# Reading a nanobody interface with a YcgR PilZN domain protein

The target is a Nitrospinota protein annotated as containing the PilZN domain of the flagellar brake protein YcgR, and the sequence here may cover only one domain. The site combines strands, carrying Thr17, His61, Ile63, Phe68, Lys72 and His97, with neighbouring loops.

Target sequence: MAIESADIPFVMGQKVTATIRGEVFSVCIRGWLKGQYVITDLPKVGGDVYRVAPQTGVQIHFIKDGLFVNFKSSASYALAQAISLLVIEYPRNADMHNLRKFERFKANIPATFFMKKVIKNLKIPELSGISAQAGR

Starting nanobody: EVQLVESGGGLVQAGGSLRLSCAASGFTIRGKLLTWYRQAPGKEREWVAAILPGGEADYADSVKGRFTISRDNSKNTVYLQMNSLKPEDTAVYYCNVREYLDSGGFLDYWGQGTQVTVSS

In silico complex, binder last:
């Protein structure tokens, strides 16, 4: 298998933020198999299951012991009967930052009159290319 | 215009409390990672606390049990409640808002900082 998978330190029962079609939910991780799938609770709205169709985008955020993890995935399927679970694809890539060792950005740059786009080694060339093409 | 403005710093005796606020304007904090950092004189900036869009928070070991980060999306503001303050907490405290982009990068917004001084 030549396809890379992110090496994400999931923990059973870890609370995560799931963002689906702009809606934010707090759900728990219920299982995973690296390179295959991640399982969470199926989100609910007002006690009713939130319907998630296959291929719907799902963004996941969590923090564990100062490690911030962010990735995008897509729904594979949902179980919405006796068991309420959402299965999403295991992500190829994740943004992972150790907040305890985040000394790479030490600047005291105020945001009072400008916005600074800071890409910390992760995607600077790709974002710079996008910005250069957009800024032309 | 995009702004992050910290407030609530000051001089307080050891054992006291302060509540820092960081108000955003020109963009929404909803859906974004909110973080407090601090920098003491002669030291590197260090992480204090972070809170996810869904409300889950994590803390540096040195402040666990004493500090609480919170967010109020309706007021576009992040807070840091600091209790049982120690002289070692003396620093400039900075608010950070981070937005992750669909393209795989991020935007960081930083405030100017607010001074907290804890006297013995």
């Amino acid at each position: 298998m030549a396809i890379e998978s992110a090496d994400i330190p999931f923990v059973m029962g870890q609370k995560v933020t799931a963002t689906i079609r702009g809606e934010v939910f707090s759900v728990c991780i219920r299982g995973w198999l690296k390179g295959q799938y991640v399982i969470t609770d199926l989100p609910k709205v007002g006690g009713d299951v939130y319907r998630v169709a296959p291929q719907t985008g799902v963004q996941i955020h969590f923090i564990k012991d100062g490690l911030f993890v962010n990735f995008k995935s897509s729904a594979s399927y949902a179980l919405a009967q006796a068991i309420s679970l959402l299965v999403i694809e295991y992500p190829r890539n994740a943004d992972m930052h150790n907040l305890r060792k985040f000394e790479r950005f030490k600047a005291n740059i105020p945001a009072t009159f400008f916005m600074k786009k800071v890409i910390k080694n992760l995607k600077i060339p790709e974002l710079s290319g996008i910005s250069a093409q957009a800024g032309r | 215009e995009v702004q992050l403005v910290e407030s609530g710093g000051g001089l307080v005796q050891a054992g006291g409390s302060l509540r820092l606020s960081c108000a955003a304007s020109g963009f929404t904090i909803r859906g974004k990672l909110l973080t407090w950092y601090r920098q003491a004189p002669g030291k590197e900036r260090e992480w204090v606390a972070a809170i996810l869009p869904g409300g889950e928070a994590d803390y540096a070991d040195s402040v666990k049990g004493r500090f609480t980060i919170s967010r109020d999306n309706s007021k576009n503001t992040v807070y840091l409640q600091m209790n049982s303050l120690k002289p070692e907490d003396t620093a400039v405290y900075y608010c950070n808002v981070r937005e992750y982009l669909d393209s795989g990068g991020f935007l960081d917004y930083w405030g100017q900082g607010t001074q907290v001084t804890v006297s013995s």

Nothing here has been made or measured: all structures and binding effects are computed. Numbering is sequential along each chain, not by an antibody scheme. Each variant is built on the best design so far and compared with it, and substitutions carry forward only after a predicted improvement.

## Y100F, G105T and D108E

In the binder's CDR3, Tyr100 rests on target Phe68, Asn70, Asp95 and His97. Binder Gly105 has no stable contact, and Asp108 grazes target Lys116. A colleague thinks this variant binds more poorly. Is that so?

Prediction: No, it binds more strongly and becomes the best design so far.

Binder Phe100 keeps target Phe68 and His97, Thr105 makes no lasting contact, and Glu108 brushes target Lys117. The pose shifts, letting binder Glu56 hydrogen-bond to target Thr17 and Ser26. These bonds may help, but no single substitution can be credited.

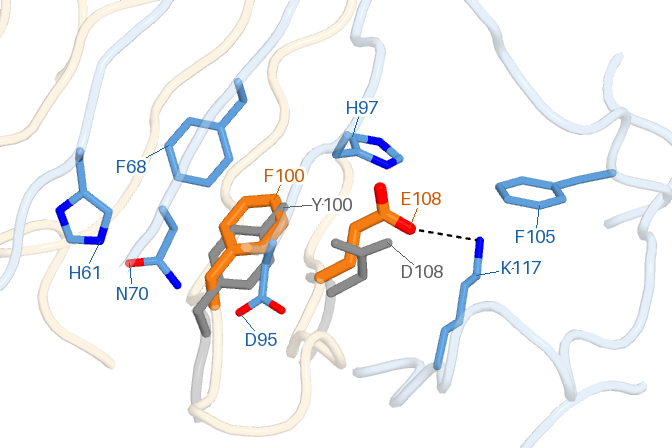
Y100F and D108E with target Phe68, Asn70, Asp95, His97 and Lys117, showing old side chains in gray, new ones in orange and target residues in blue. Dashes in these pictures mark polar contacts in a single prediction; some don't hold up in repeat predictions, and the text doesn't count them.

## R98G

Binder Arg98, in CDR3, only skims target His97 and Leu99. How does R98G alter recognition?

Prediction: Recognition improves greatly, and R98G joins the earlier substitutions in the best design so far.

Glycine has no stable contact itself, but the binder resettles and its Phe100 gains target Asn70, Asp95 and Met96. Removing a bulky, little-used side chain may let the loop seat that ring more fully.

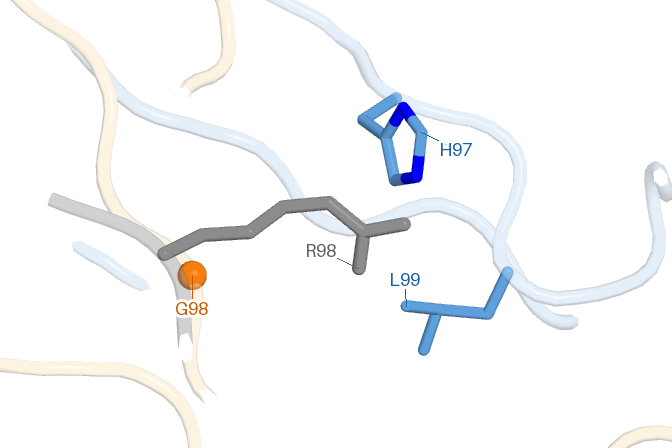
R98G with target His97 and Leu99.

## F100A

Binder Phe100 now lies against target Phe68, Asn70, Asp95, Met96 and His97. Does F100A bind more tightly?

Prediction: No, far less tightly.

Alanine barely reaches target Asn70 and Asp95, and the pose moves. A methyl group probably cannot cover the surface the ring occupies.

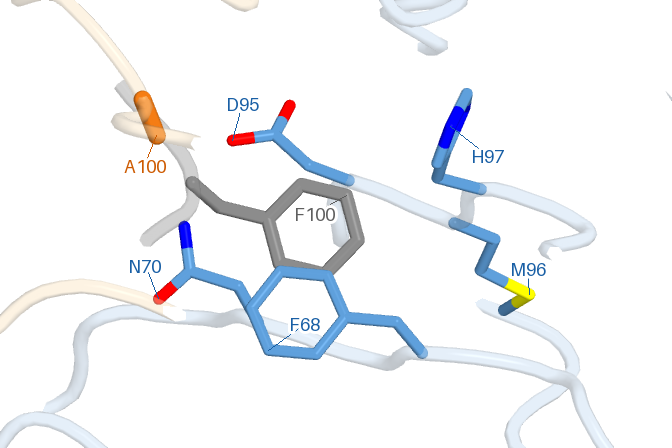
F100A with target Phe68, Asn70, Asp95, Met96 and His97.

## L34A, F100W and D102P

Binder Leu34, in CDR1, has no steady contact. In CDR3, Phe100 covers the target's Phe68–His97 patch and Asp102 forms a salt bridge with target Lys72. How would binding shift?

Prediction: It would likely weaken sharply.

Tryptophan touches the same target residues as phenylalanine, proline loses the salt bridge, and Ala34 stays out of contact. The lost charge pair, a stiffer loop, the larger ring or poorer packing within the binder could each contribute.

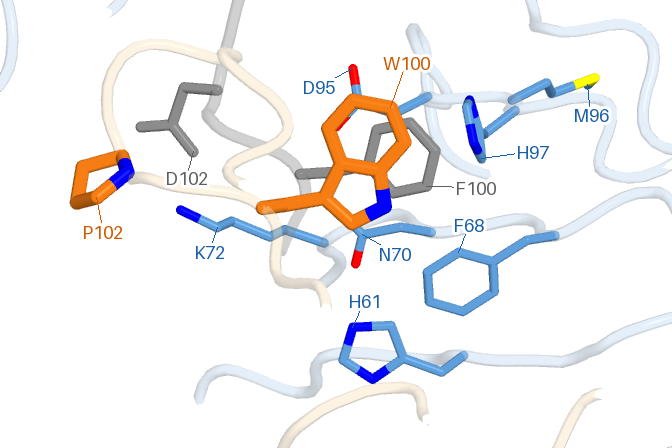
F100W and D102P with target Phe68, Asn70, Lys72, Asp95, Met96 and His97.

## D58I

Binder Asp58, in CDR2, sits against target Ile63. Is a colleague justified in expecting poorer binding from D58I?

Prediction: Yes, binding is much poorer.

No reliable pose emerges, so the cause is uncertain. Although the target neighbour is hydrophobic, this position may prefer a polar side chain to a branched, greasy one.

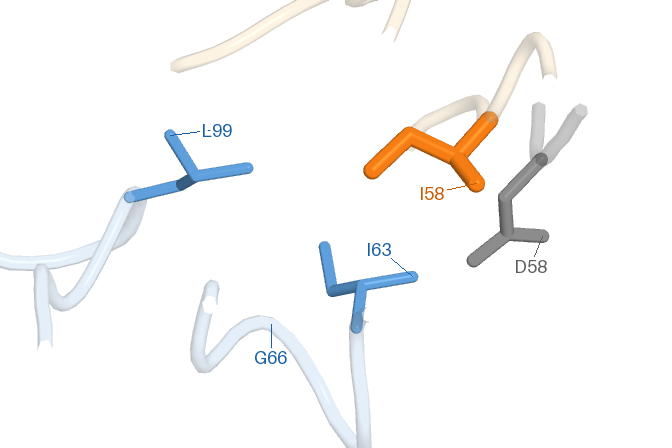
D58I with target Ile63, Gly66 and Leu99.

## F100N

Binder Phe100 spans the patch that includes target Phe68, Asn70 and His97. What does F100N do to recognition?

Prediction: Recognition worsens.

Asparagine retains only target Asn70. A small polar amide seems unable to replace the ring's broad packing surface.

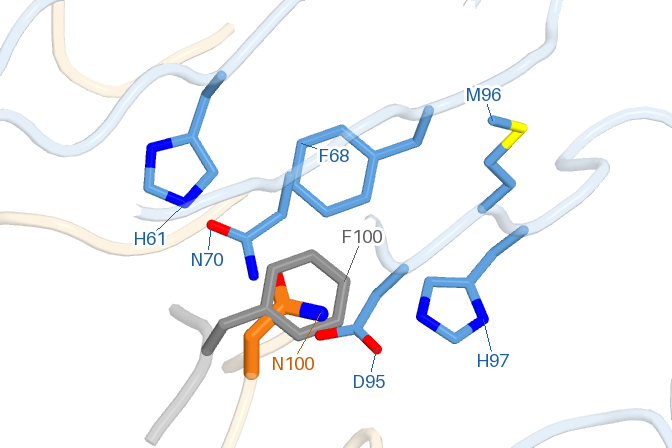
F100N with target Phe68, Asn70, Asp95, Met96 and His97.

## L33I, G104S and T105I

Binder Leu33, in CDR1, leans on target Phe68. In CDR3, Gly104 grazes target Asp95 and Thr105 has no stable partner. Does this variant hold the target more tightly?

Prediction: No, much less tightly.

Binder Ile33 keeps target Phe68 and adds Leu99, while neither new CDR3 residue makes steady contact. The salt bridge from binder Asp102 to target Lys72 disappears. A reshaped CDR3 is plausible, though the substitutions cannot be separated.

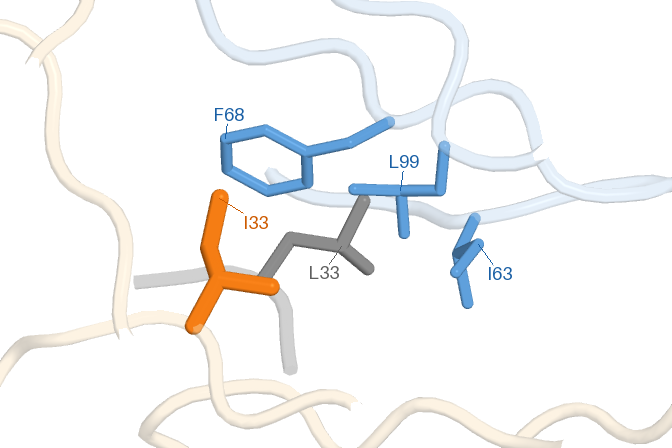
L33I with target Ile63, Phe68 and Leu99.

## F100R

The ring of binder Phe100 touches acidic target Asp95 along with Phe68, Asn70, Met96 and His97. How would binding respond to F100R?

Prediction: It would likely weaken considerably.

Arginine forms a salt bridge with target Asp95 but gives up the rest of the patch. The charge pair apparently cannot repay that lost packing.

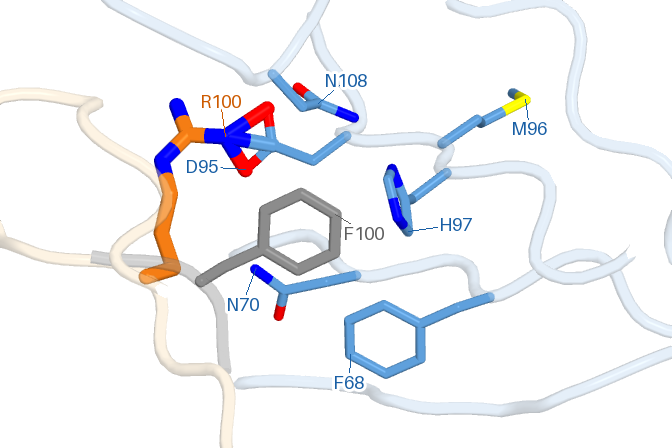
F100R with target Phe68, Asn70, Asp95, Met96 and His97.

## L52F, F100S and L107R

Binder Leu52, in CDR2, nestles against target His61, Phe62, Ile63 and Phe68. Binder Phe100 covers its adjoining patch, and Leu107 has no steady contact. A colleague expects poorer binding. Do you agree?

Prediction: The colleague's view holds, by a wide margin.

The model finds no dependable pose. Losing the ring at position 100 is a likely contributor, given the earlier variants, but the other substitutions may also matter.

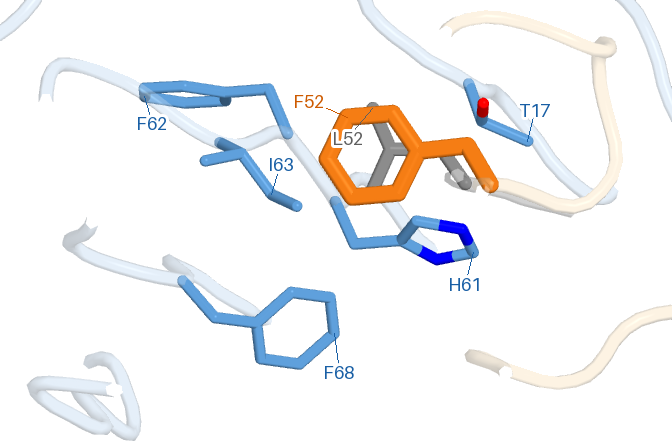
L52F with target Thr17, His61, Phe62, Ile63 and Phe68.

## D58E, F106W and E108L

Binder Asp58 touches target Ile63. In CDR3, Phe106 rests on target Phe68 and His97, and Glu108 brushes His97. How does recognition change?

Prediction: It worsens markedly.

Binder Glu58 hydrogen-bonds to the backbone of target Asp65 and Gly66 but approaches Asp65's negative charge. Binder Trp106 adds target Phe105, and Leu108 grazes target Glu103. Meanwhile binder Glu56 loses its hydrogen bonds and Phe100 loses target Met96, so the new contacts may come at the expense of more useful ones.

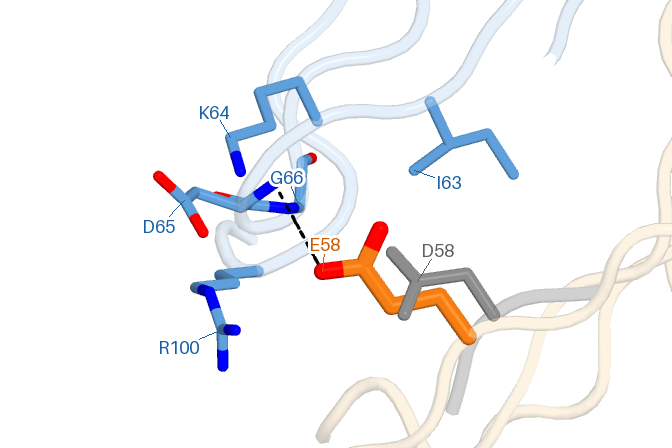
D58E with target Ile63, Lys64, Asp65, Gly66 and Arg100.

## L52R

Binder Leu52 fits against target His61, Phe62, Ile63 and Phe68. Does L52R tighten binding?

Prediction: No, it loosens it greatly.

Arginine keeps those neighbours and hydrogen-bonds to target Thr17 and the His61 backbone. However, binder Pro53, Gly54 and Glu56 all lose their contacts with Thr17. The long, charged side chain probably displaces the rest of CDR2.

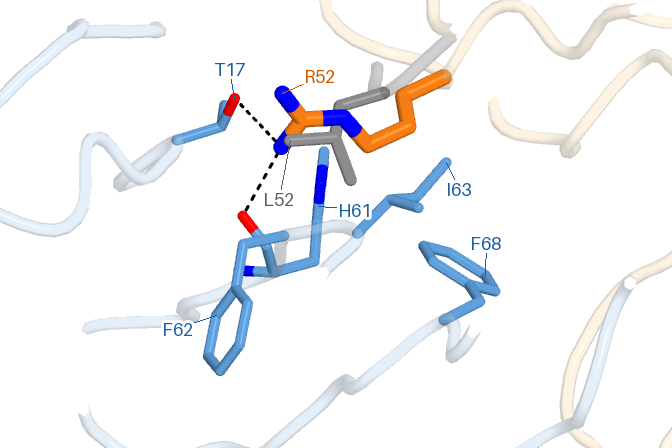
L52R with target Thr17, His61, Phe62, Ile63 and Phe68.

## D58E

Binder Asp58 lies beside target Ile63. How would binding shift with D58E alone?

Prediction: It would probably stay about the same, so Asp58 remains.

Glutamate keeps the Ile63 contact despite a change in pose, suggesting room for either acid. The earlier loss with D58E, F106W and E108L therefore probably involves the CDR3 substitutions, alone or in combination with D58E.

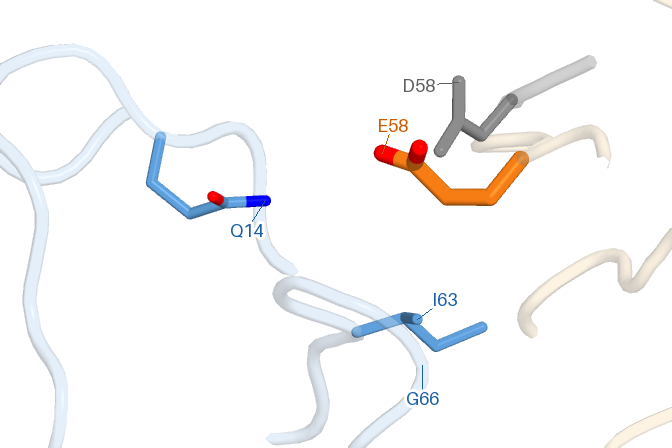
D58E with target Gln14, Ile63 and Gly66.

## G31A, F106I and Y109L

Binder Gly31, in CDR1, skims target His61. Binder Phe106 contacts target Phe68 and His97, while Tyr109 has no stable partner. Is binding poorer, as a colleague suspects?

Prediction: Yes, substantially poorer.

Binder Ala31 makes no steady contact, and Leu109 only grazes target Ala111. Binder Ile106 loses target Phe68, and Phe100 loses target His97. The two binder rings may support each other's packing, although F106I is not tested alone.

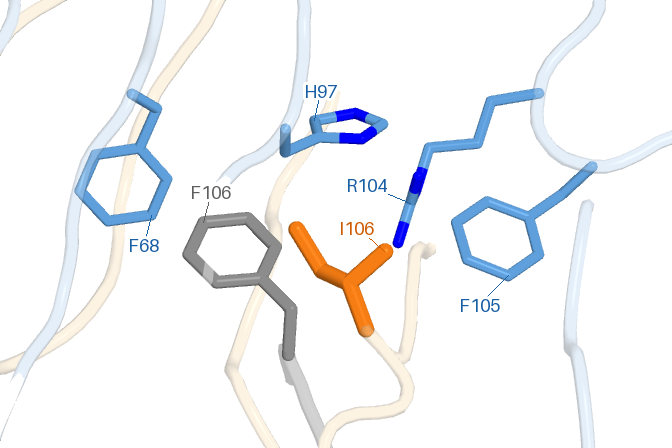
F106I with target Phe68, His97, Arg104 and Phe105.

## L52M

Binder Leu52 reaches target Phe68 as well as His61, Phe62 and Ile63. How does L52M affect recognition?

Prediction: Recognition declines.

Methionine trades target Phe68 for Val16, and binder Glu56 loses its hydrogen bonds to target Thr17 and Ser26. Hydrophobicity alone seems insufficient, and leucine's compact branching may position CDR2 better.

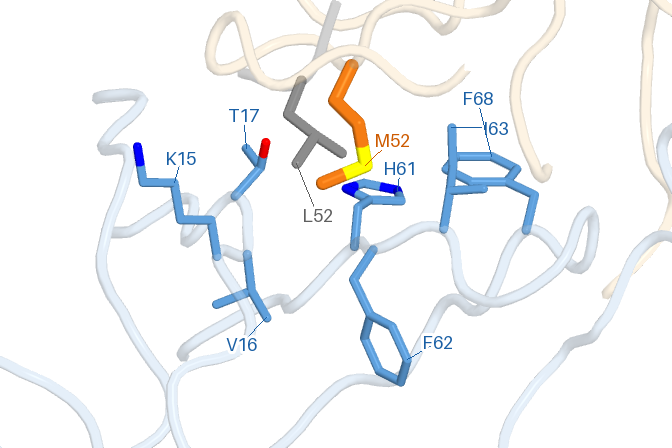
L52M with target Val16, Thr17, His61, Phe62, Ile63 and Phe68.

## L52Y, D58S and L107A

Binder Leu52 touches target His61, Phe62, Ile63 and Phe68, Asp58 adjoins that same Ile63, and Leu107 has no lasting contact. Does this variant bind more tightly?

Prediction: No, far less tightly.

Tyrosine hydrogen-bonds to target His61 and touches Thr17 but loses Phe62 and Ile63. Binder Ser58 keeps target Ile63, and Ala107 stays clear. Binder Glu56 swaps its hydrogen bonds for a salt bridge with target Lys15. A disturbed CDR2 again seems likely, though no one substitution can be blamed.

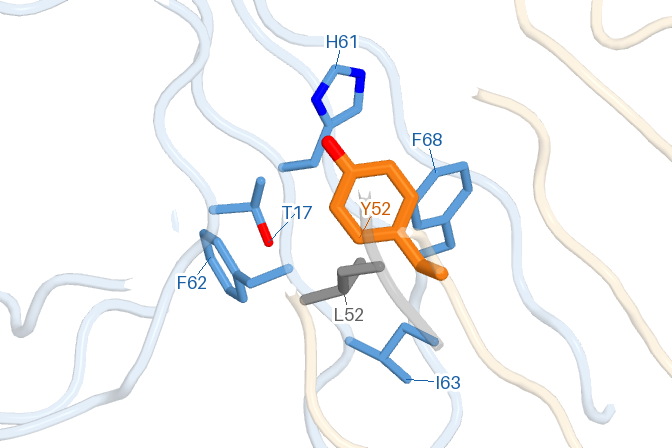
L52Y with target Thr17, His61, Phe62, Ile63 and Phe68.

## The resulting design

The best design overall carries R98G, Y100F, G105T and D108E. It is predicted to bind far better than the starting nanobody, with a confidently modelled interface.

Final sequence: EVQLVESGGGLVQAGGSLRLSCAASGFTIRGKLLTWYRQAPGKEREWVAAILPGGEADYADSVKGRFTISRDNSKNTVYLQMNSLKPEDTAVYYCNVGEFLDSGTFLEYWGQGTQVTVSS

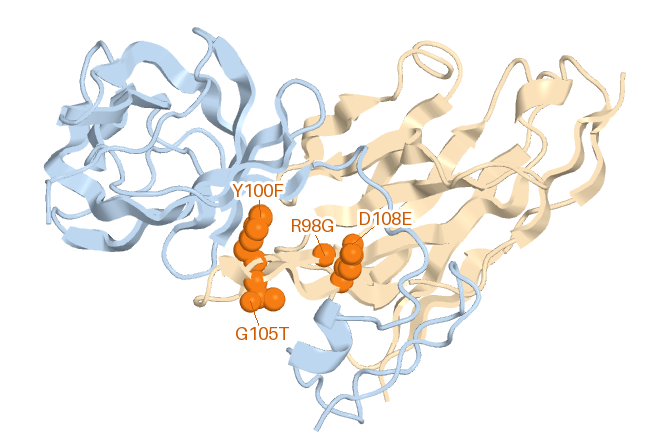
The whole final complex, with the target pale blue, the binder pale orange and side chains that differ from the start as orange spheres.

## What this target wants

The predictions favor hydrophobic side chains of the proper shape around target Phe68. Binder Phe100 covers the patch running to target His97, apparently helped by glycine at binder position 98. Binder Leu52 fits against target His61, Phe62, Ile63 and Phe68, while binder Glu56 hydrogen-bonds to target Thr17 and Ser26.

Binder position 58 accepts either acid. Binder Leu33, Phe106 and Asp102, the last paired with target Lys72, also look worth keeping, though they are only changed alongside other residues.

The predictions disfavor small or charged residues at binder position 100, longer or bulkier ones at 52, and isoleucine at 58. A new hydrogen bond or salt bridge appears to be a poor trade when it disrupts the surrounding fit.